User: The target is a MoaD/ThiS family protein from Gammaproteobacteria, and the binder is a nanobody, numbered sequentially along its chain.

Target sequence: MTTVTVRIPSPLRSHADGQAELTVSGATVGEILVELARRYPALGQRLLTPEGAVRPYVNLFVGERNLNALAGLDTPLQGGEVISVLPAVAGGQRGKGIRRA

Starting nanobody: QVQLVESGGGSVQAGGSLRLSCAASGVTSSINVMGWFRQAPGKQREFVAAIRTSNGRTYYADSVKGRFTITRDNAKNTMYLQMDSLKPEDTAVYYCNAVVRVGSFTRENYWGQGTQVTVSS

Computed backbone of the complex, before any changes:
């Protein structure tokens, strides 16, 4: 089973029992998020729409690469990756390449 | 059991083209994603391209956009990677990947053995 580390930003840690990092298994990024939402429903609601899309103000990285530079939620995982959950800054810097999910 | 067999690798001069194929067999359910990764000596395996089978949506790493094209033959569970305008930095072992549904909410990754692509300057 493919296992990765998910890094949780400070504002969301209360929804993950205060943890900064979680070990999660899944074949794709989408599966990782589904498993997180199953374990921590409140965290899941912050990350995903009811339709399963990433919320517009959330950015996900696999290593240093934004999901938009990969295959999105379909991105396959080989094990040992670090997935970072980061808030997108809506009012500060309107970043090039930031897309609503 | 699911098996992925790559073909089409080889040696080519810079500026040339190669076409990789990946045939999936032993699939008893659905393939959700097929894709290509590559690994150059001393480097980590990196994403190259993928295709979502349900709607044909394609994804490309920035380093290959405009040069590589991924396609799939839906009837045969076979995927292709057309590689044009090849550069020496494209030299790597290319691995086929498939994400296969193995349960109602469970998917697994399958990987091929890899095929070598060598681009000489």
């Amino acid at each position: 089973m493919t296992t990765v580390t998910v890094r949780i930003p400070s504002p969301l840690r209360s929804h993950a029992d205060g943890q900064a990092e979680l070990t999660v298994s899944g074949a794709t990024v989408g599966e990782i998020l589904v498993e997180l939402a199953r374990r921590y429903p409140a965290l899941g609601q912050r990350l995903l729409t009811p339709e399963g899309a990433v919320r517009p103000y959330v950015n996900l990285f696999v290593g240093e690469r934004n999901l938009n530079a990969l295959a999105g939620l379909d991105t396959p995982l080989q094990g040992g990756e670090v997935i970072s959950v980061l808030p997108a800054v809506a009012g500060g810097q309107r970043g090039k390449g930031i897309r609503r999910a | 059991q699911v098996q992925l067999v790559e073909s089409g690798g080889g040696s080519v001069q810079a500026g040339g083209s190669l076409r990789l194929s990946c045939a999936a067999s032993g699939v008893t359910s659905s393939i959700n994603v097929m894709g290509w990764f590559r690994q150059a000596p001393g480097k980590q395996r990196e994403f190259v391209a993928a295709i979502r089978t349900s709607n044909g949506r394609t994804y490309y790493a920035d380093s290959v956009k405009g040069r590589f094209t991924i396609t799939r033959d839906n009837a045969k569970n076979t995927m292709y990677l057309q590689m044009d305008s090849l550069k020496p930095e494209d030299t790597a072992v290319y691995y086929c990947n498939a994400v296969v549904r193995v349960g109602s909410f469970t998917r697994e990754n399958y990987w091929g053995q890899g095929t070598q692509v060598t681009v000489s300057s």

Expert: All structures and outcomes here are model predictions, untested by experiment.

User: What happens with R to Y at position 52 in the nanobody's CDR2, plus F to N at 105 and R to Y at 107 in CDR3?

Expert: This variant ranks far lower than the starting design. Originally, R52 forms a salt bridge with the target's D74, R107 rests against the target's E31, and F105 has no steady contact. After the swaps, no reliable binding arrangement emerges. Removing positive charge near acidic residues may hurt, but the effects can't be separated.

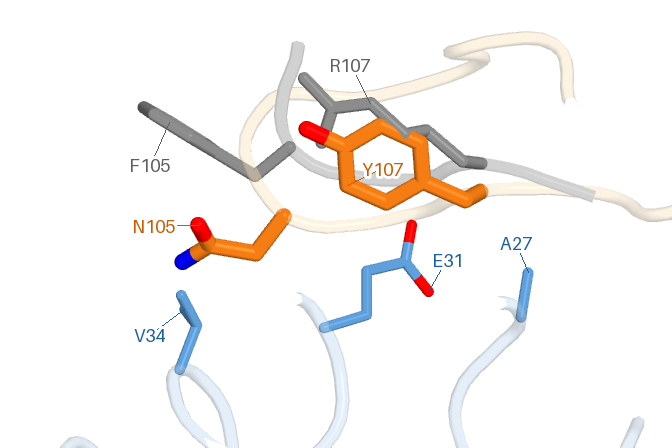
R to Y at 107 and F to N at 105, overlaid on the earlier pose near target A27, E31 and V34, with old side chains gray, new ones orange and target residues blue. These views use one predicted model apiece and draw its polar contacts as dashes; the description keeps to bonds found in a majority of the models.

User: And V to I at position 99, in CDR3?

Expert: It ranks far lower. V99 fits against the target's T28 and P76, whereas the isoleucine variant can't be placed with confidence. Isoleucine is only one carbon larger, so the space may be tight.

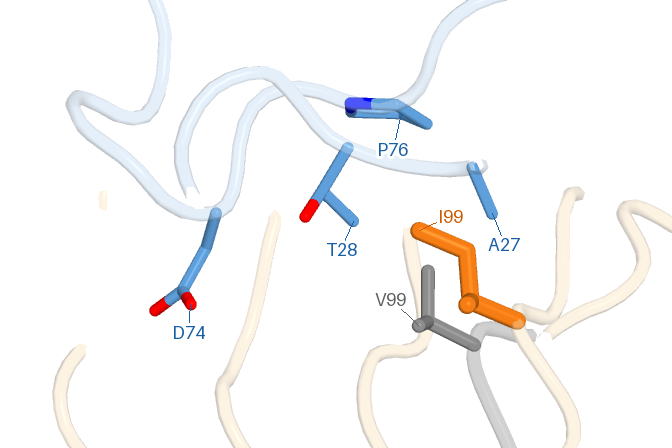
V to I at 99, with target A27, T28, D74 and P76.

User: What about Y to K at position 59, in CDR2?

Expert: The ranking falls sharply. Y59 lies against the target's L70 and A71 and hydrogen bonds to its D74. Lysine could in principle pair with that aspartate, but the modelled complex becomes uncertain, perhaps because a flexible chain is a poor substitute for a flat ring.

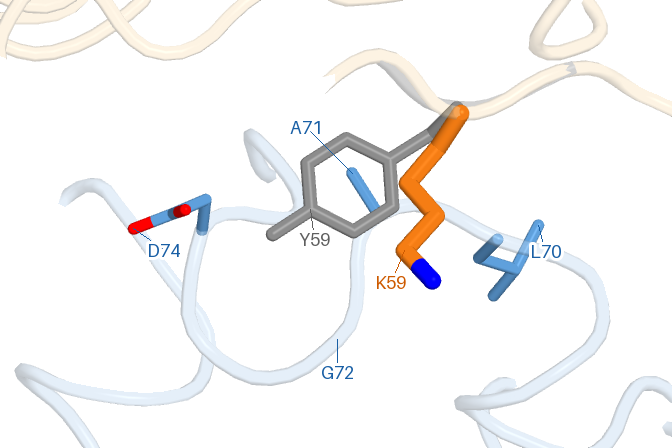
Y to K at 59, overlaid on the earlier pose near target L70, A71 and D74.

User: How does N to I at position 109, in CDR3, do?

Expert: Far lower than the start. N109 touches the target's A27 and hydrogen bonds to the backbone of A27 and L77. An isoleucine side chain can't make such bonds, which may be why no dependable pose appears.

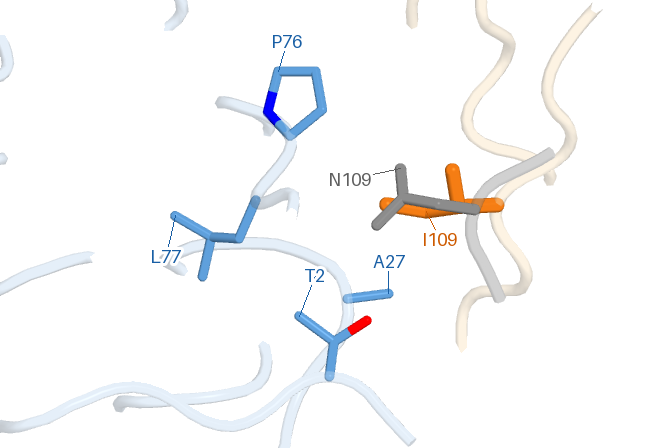
N to I at 109, with target A27, P76 and L77.

User: Suppose CDR3 takes T to N at position 106, R to H at 107 and N to Y at 109.

Expert: That variant ranks much lower, and its placement is unresolved. T106 has no stable contact to lose, but the other swaps alter the side chain against the target's E31 and replace the backbone-bonding amide with a bulky ring. No single swap can be blamed.

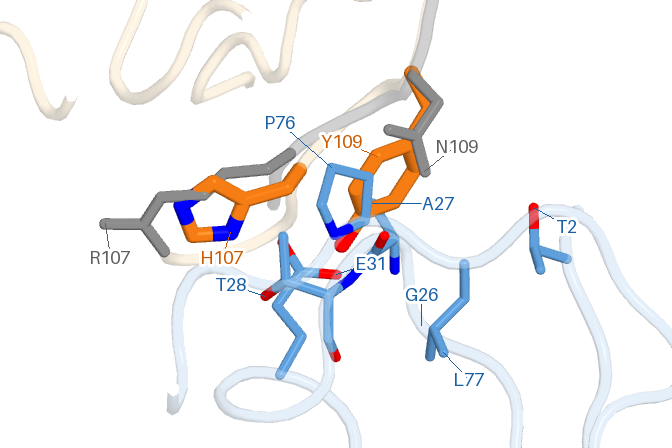
N to Y at 109 and R to H at 107, overlaid on the earlier pose near target A27, E31 and L77.

User: What does S to R at position 30, in CDR1, do?

Expert: It ranks far lower. S30 makes no consistent contact with the target, yet with arginine the model can't settle on a complex. The contacts don't explain this.

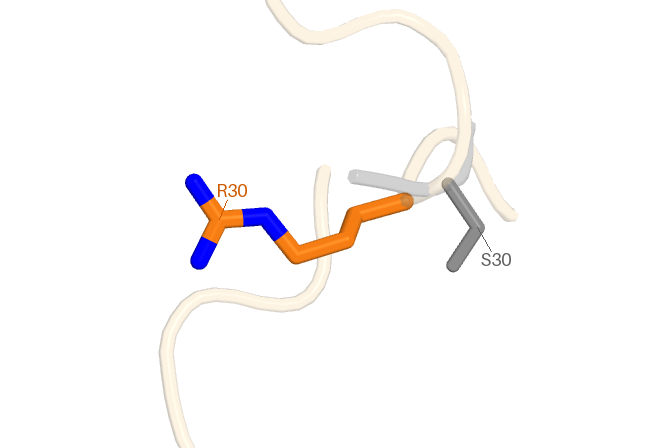
S to R at 30, overlaid on the earlier pose, with no target residue close enough to draw.

User: And A to W at position 50, in CDR2?

Expert: This one lands far below the start. A50 only grazes the target's A71, and tryptophan leaves no convincing pose. The gap is probably too small for so large a side chain.

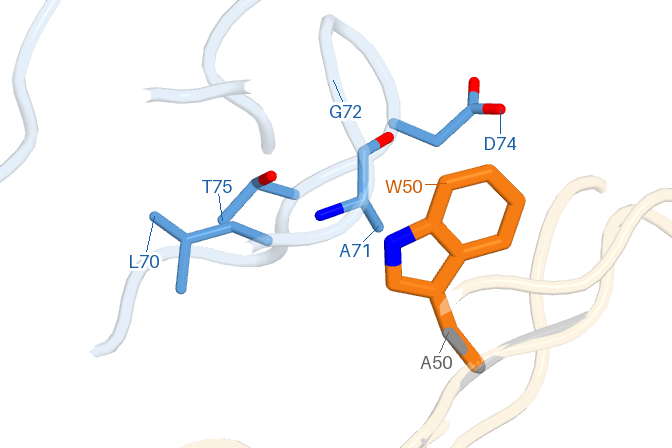
A to W at 50, overlaid on the earlier pose near target L70, A71 and D74.

User: What about R to K at positions 52 and 107, with N to D at 109?

Expert: Together they rank far lower, with no trustworthy fit. The lysines keep the positive charges facing the target's D74 and E31, though with different reach. Aspartate keeps asparagine's shape but can't donate a side-chain hydrogen bond to the target's backbone. Any of these differences could matter.

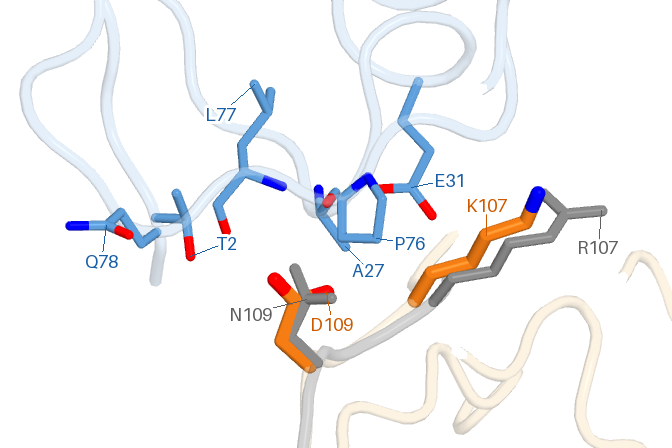
N to D at 109 and R to K at 107, overlaid on the earlier pose near target A27, E31 and L77.

User: How about E to I at position 108, in CDR3?

Expert: The variant ranks much lower. E108 merely brushes the target's A27, and with isoleucine the binding arrangement is unclear. So faint a contact doesn't account for the drop.

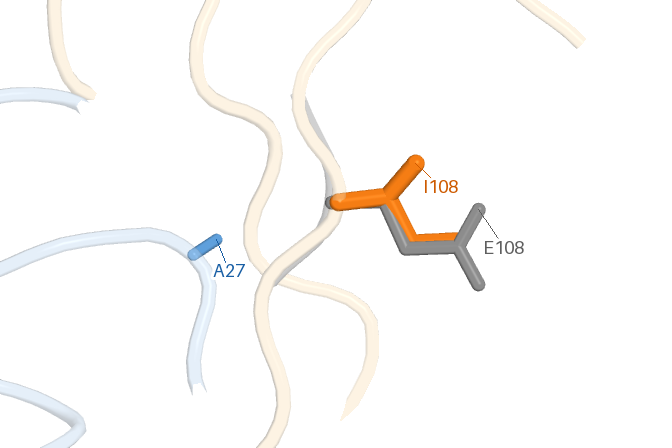
E to I at 108, overlaid on the earlier pose near target A27.

User: Take Y to L at position 59, R to Y at 107 and N to D at 109.

Expert: The ranking is far lower, and the nanobody has no well-defined position. The swaps remove the hydroxyl that bonds to the target's D74, the charge beside its E31 and the amide that meets its backbone, so the cause is ambiguous.

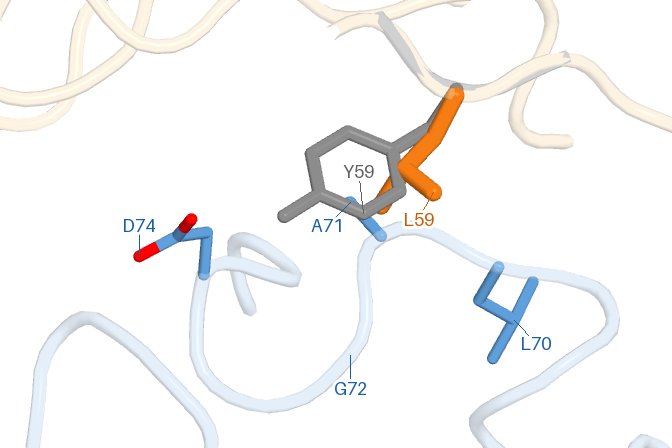
Y to L at 59, overlaid on the earlier pose near target L70, A71 and D74.

User: What of V to I at position 33 in CDR1, with V to N at 99 and N to Q at 109?

Expert: They rank far below the start, which remains the current lead. V33 sits against the target's D74, and V99 against its T28 and P76, but the new contacts can't be read reliably. A polar residue may suit the proline poorly, or glutamine may carry the amide too far for the backbone bonds.

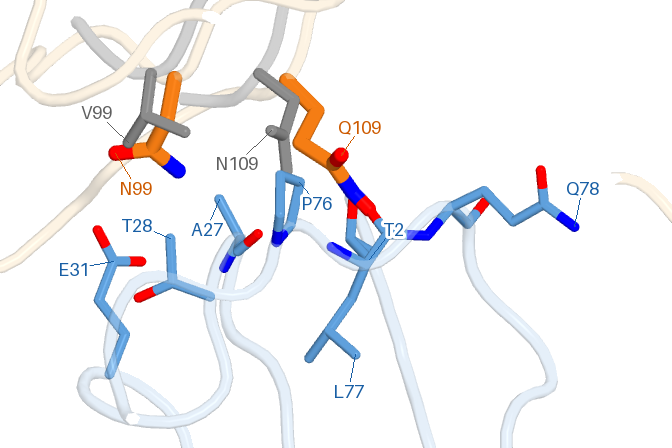
N to Q at 109 and V to N at 99, with target A27, T28, P76 and L77.

User: And R to H at position 107 alone?

Expert: It ranks far higher and becomes the current lead. Where arginine only leans on the target's E31, histidine keeps that contact and adds a hydrogen bond. The shorter, stiffer side chain seems to put a donor where the glutamate can use it. This suggests the earlier combination containing H107 suffers from its other swaps.

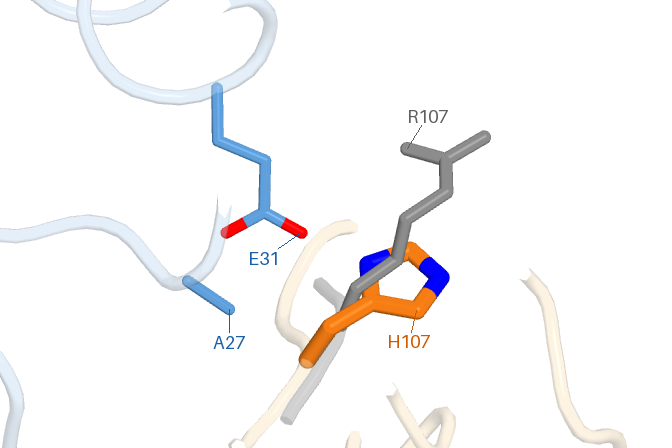
R to H at 107, with target A27 and E31.

User: Keeping H107, what about Y to F at position 59, F to I at 105 and N to S at 109?

Expert: This ranks far below the current lead, with no clear pose. In the lead, Y59 touches the target's A71 and D74 and hydrogen bonds to D74. Phenylalanine lacks the hydroxyl for that bond, and serine may be too short to stand in for N109. F105 has no lasting contact, though its swap can't be ruled out.

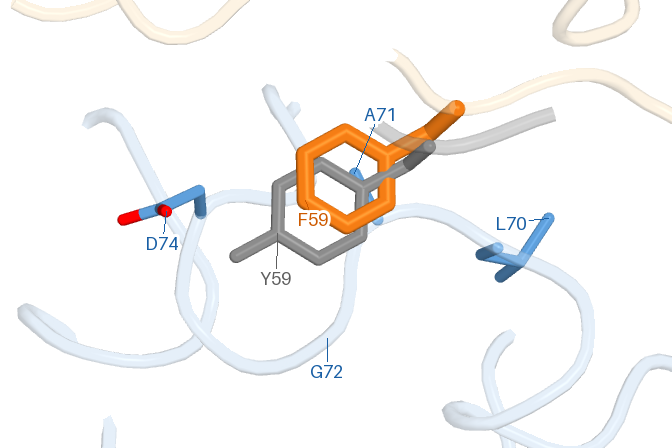
Y to F at 59, with target L70, A71 and D74.

User: And Y to L at position 59, V to Y at 99 and H to F at 107?

Expert: The variant ranks much lower and can't be positioned reliably. Leucine and phenylalanine give up side-chain hydrogen bonds to the target's D74 and E31, while tyrosine may crowd its T28 and P76. Their individual shares are unknown.

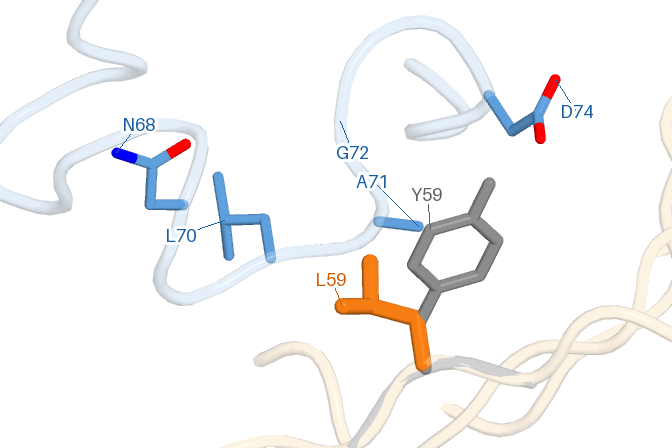
Y to L at 59, overlaid on the earlier pose near target L70, A71 and D74.

User: What does Y to L at position 59 do by itself?

Expert: It ranks lower than the current lead. L59 still touches the target's A71 and reaches its R65 and G72, but loses D74, and the nanobody shifts. Framework residue F47 moves from the target's L70 and A71 to R65 and P76, while the nanobody's R45 gains a backbone hydrogen bond with target Q78. The new contacts apparently don't compensate, suggesting that tyrosine's ring and hydroxyl help hold the orientation.

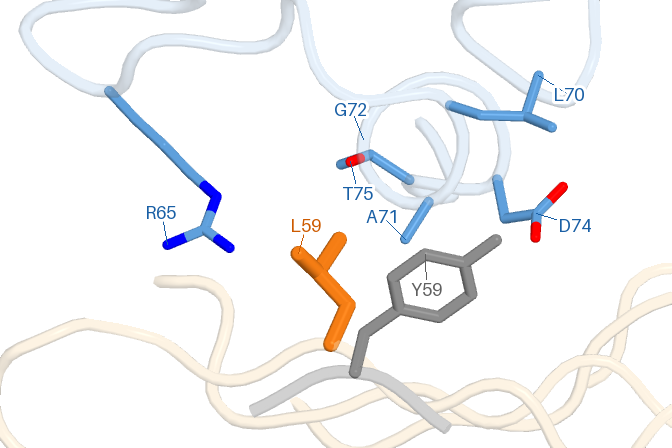
Y to L at 59, with target R65, A71, G72 and D74.

User: How does N to Y at position 97, in CDR3, fare?

Expert: Its ranking is far lower. N97 nestles against the target's P76, and tyrosine yields no credible complex. Aromatic rings often stack well on proline, but with the nanobody's F37 and V99 already there, room may be lacking.

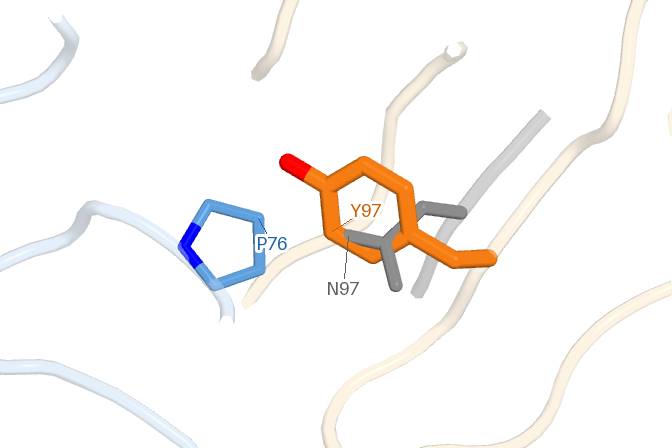
N to Y at 97, with target P76.

User: Consider Y to L at position 59, V to S at 99 and N to R at 109.

Expert: That ranks far lower, leaving the pose undetermined. L59 already hurts alone. Serine also offers less nonpolar surface to the target's T28 and P76, and arginine is probably too long for N109's backbone bonds, though neither effect is isolated.

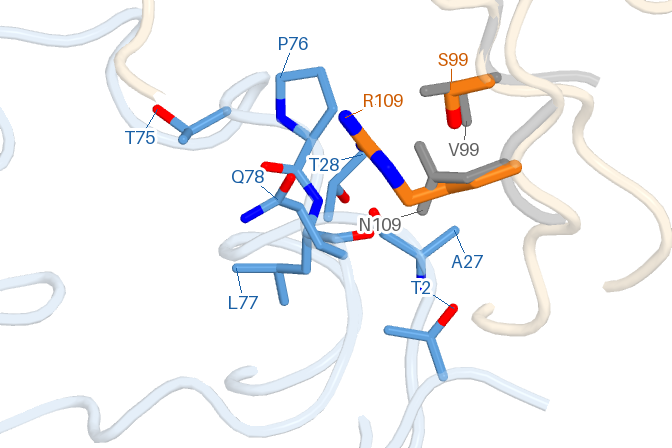
N to R at 109 and V to S at 99, overlaid on the earlier pose near target A27, T28, P76 and L77.

User: What about V to I at position 33, R to N at 52 and F to N at 105?

Expert: This variant ranks higher and takes over as the current lead. I33 stays against the target's D74, as valine does. N52 replaces arginine's packing and salt bridge with a hydrogen bond to D74, and N105 just skims the target's E31, where F105 has no steady contact. The gain belongs to the set, but it suggests that a neutral donor can serve D74.

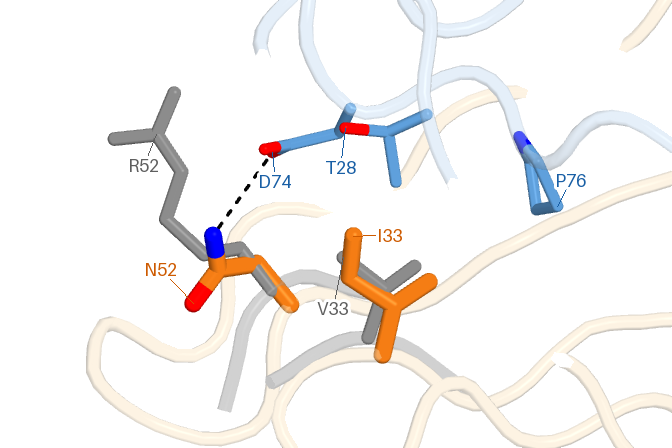
V to I at 33 and R to N at 52, with target T28, D74 and P76.

User: On that lead, what about N to L at position 109?

Expert: It ranks far lower, and no firm pose is found. Leucine is close to asparagine in shape, but its side chain can't hydrogen bond to the backbone of the target's A27 and L77. As with isoleucine, the missing amide is the likely reason.

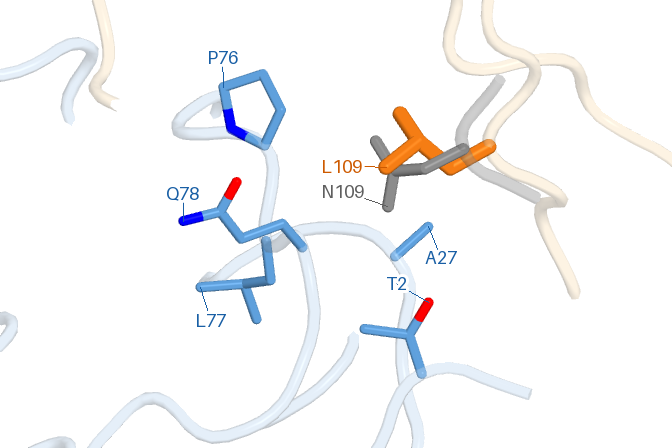
N to L at 109, with target A27, P76 and L77.

User: Which design is best overall?

Expert: The one carrying V to I at position 33, R to N at 52, F to N at 105 and R to H at 107. It ranks far higher than the start, and its predicted interface is moderately confident.

Final nanobody: QVQLVESGGGSVQAGGSLRLSCAASGVTSSINIMGWFRQAPGKQREFVAAINTSNGRTYYADSVKGRFTITRDNAKNTMYLQMDSLKPEDTAVYYCNAVVRVGSNTHENYWGQGTQVTVSS

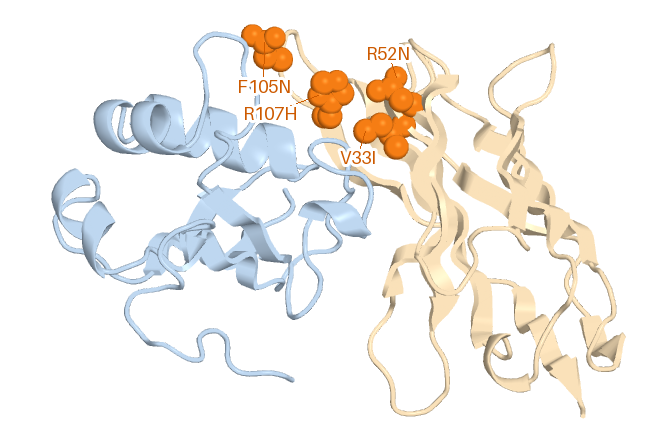
The whole final complex, with the target pale blue, the nanobody pale orange and side chains that differ from the start as orange spheres.

User: What does this target want from a binder?

Expert: The predictions favor well-placed hydrogen bonding around a snug nonpolar contact. The target's E31 suits histidine at nanobody position 107, the only swap that helps by itself. Its D74 takes hydrogen bonds from Y59 and N52, with I33 alongside, although positions 33 and 52 improve only as part of a set. The backbone of target A27 and L77 favors asparagine at 109, and every variant replacing it ranks far lower.

The target's P76 suits compact V99 and N97, next to framework F37. The framework also sets F47 against target L70 and A71, R45 and W111 against Q78, and E46 in a salt bridge with R65, though no swap tests these.

The predictions argue against extra bulk at 50, 97 and 99, losing the tyrosine at 59 or the asparagine at 109, and assuming that barely involved positions such as 30 and 108 are free to change.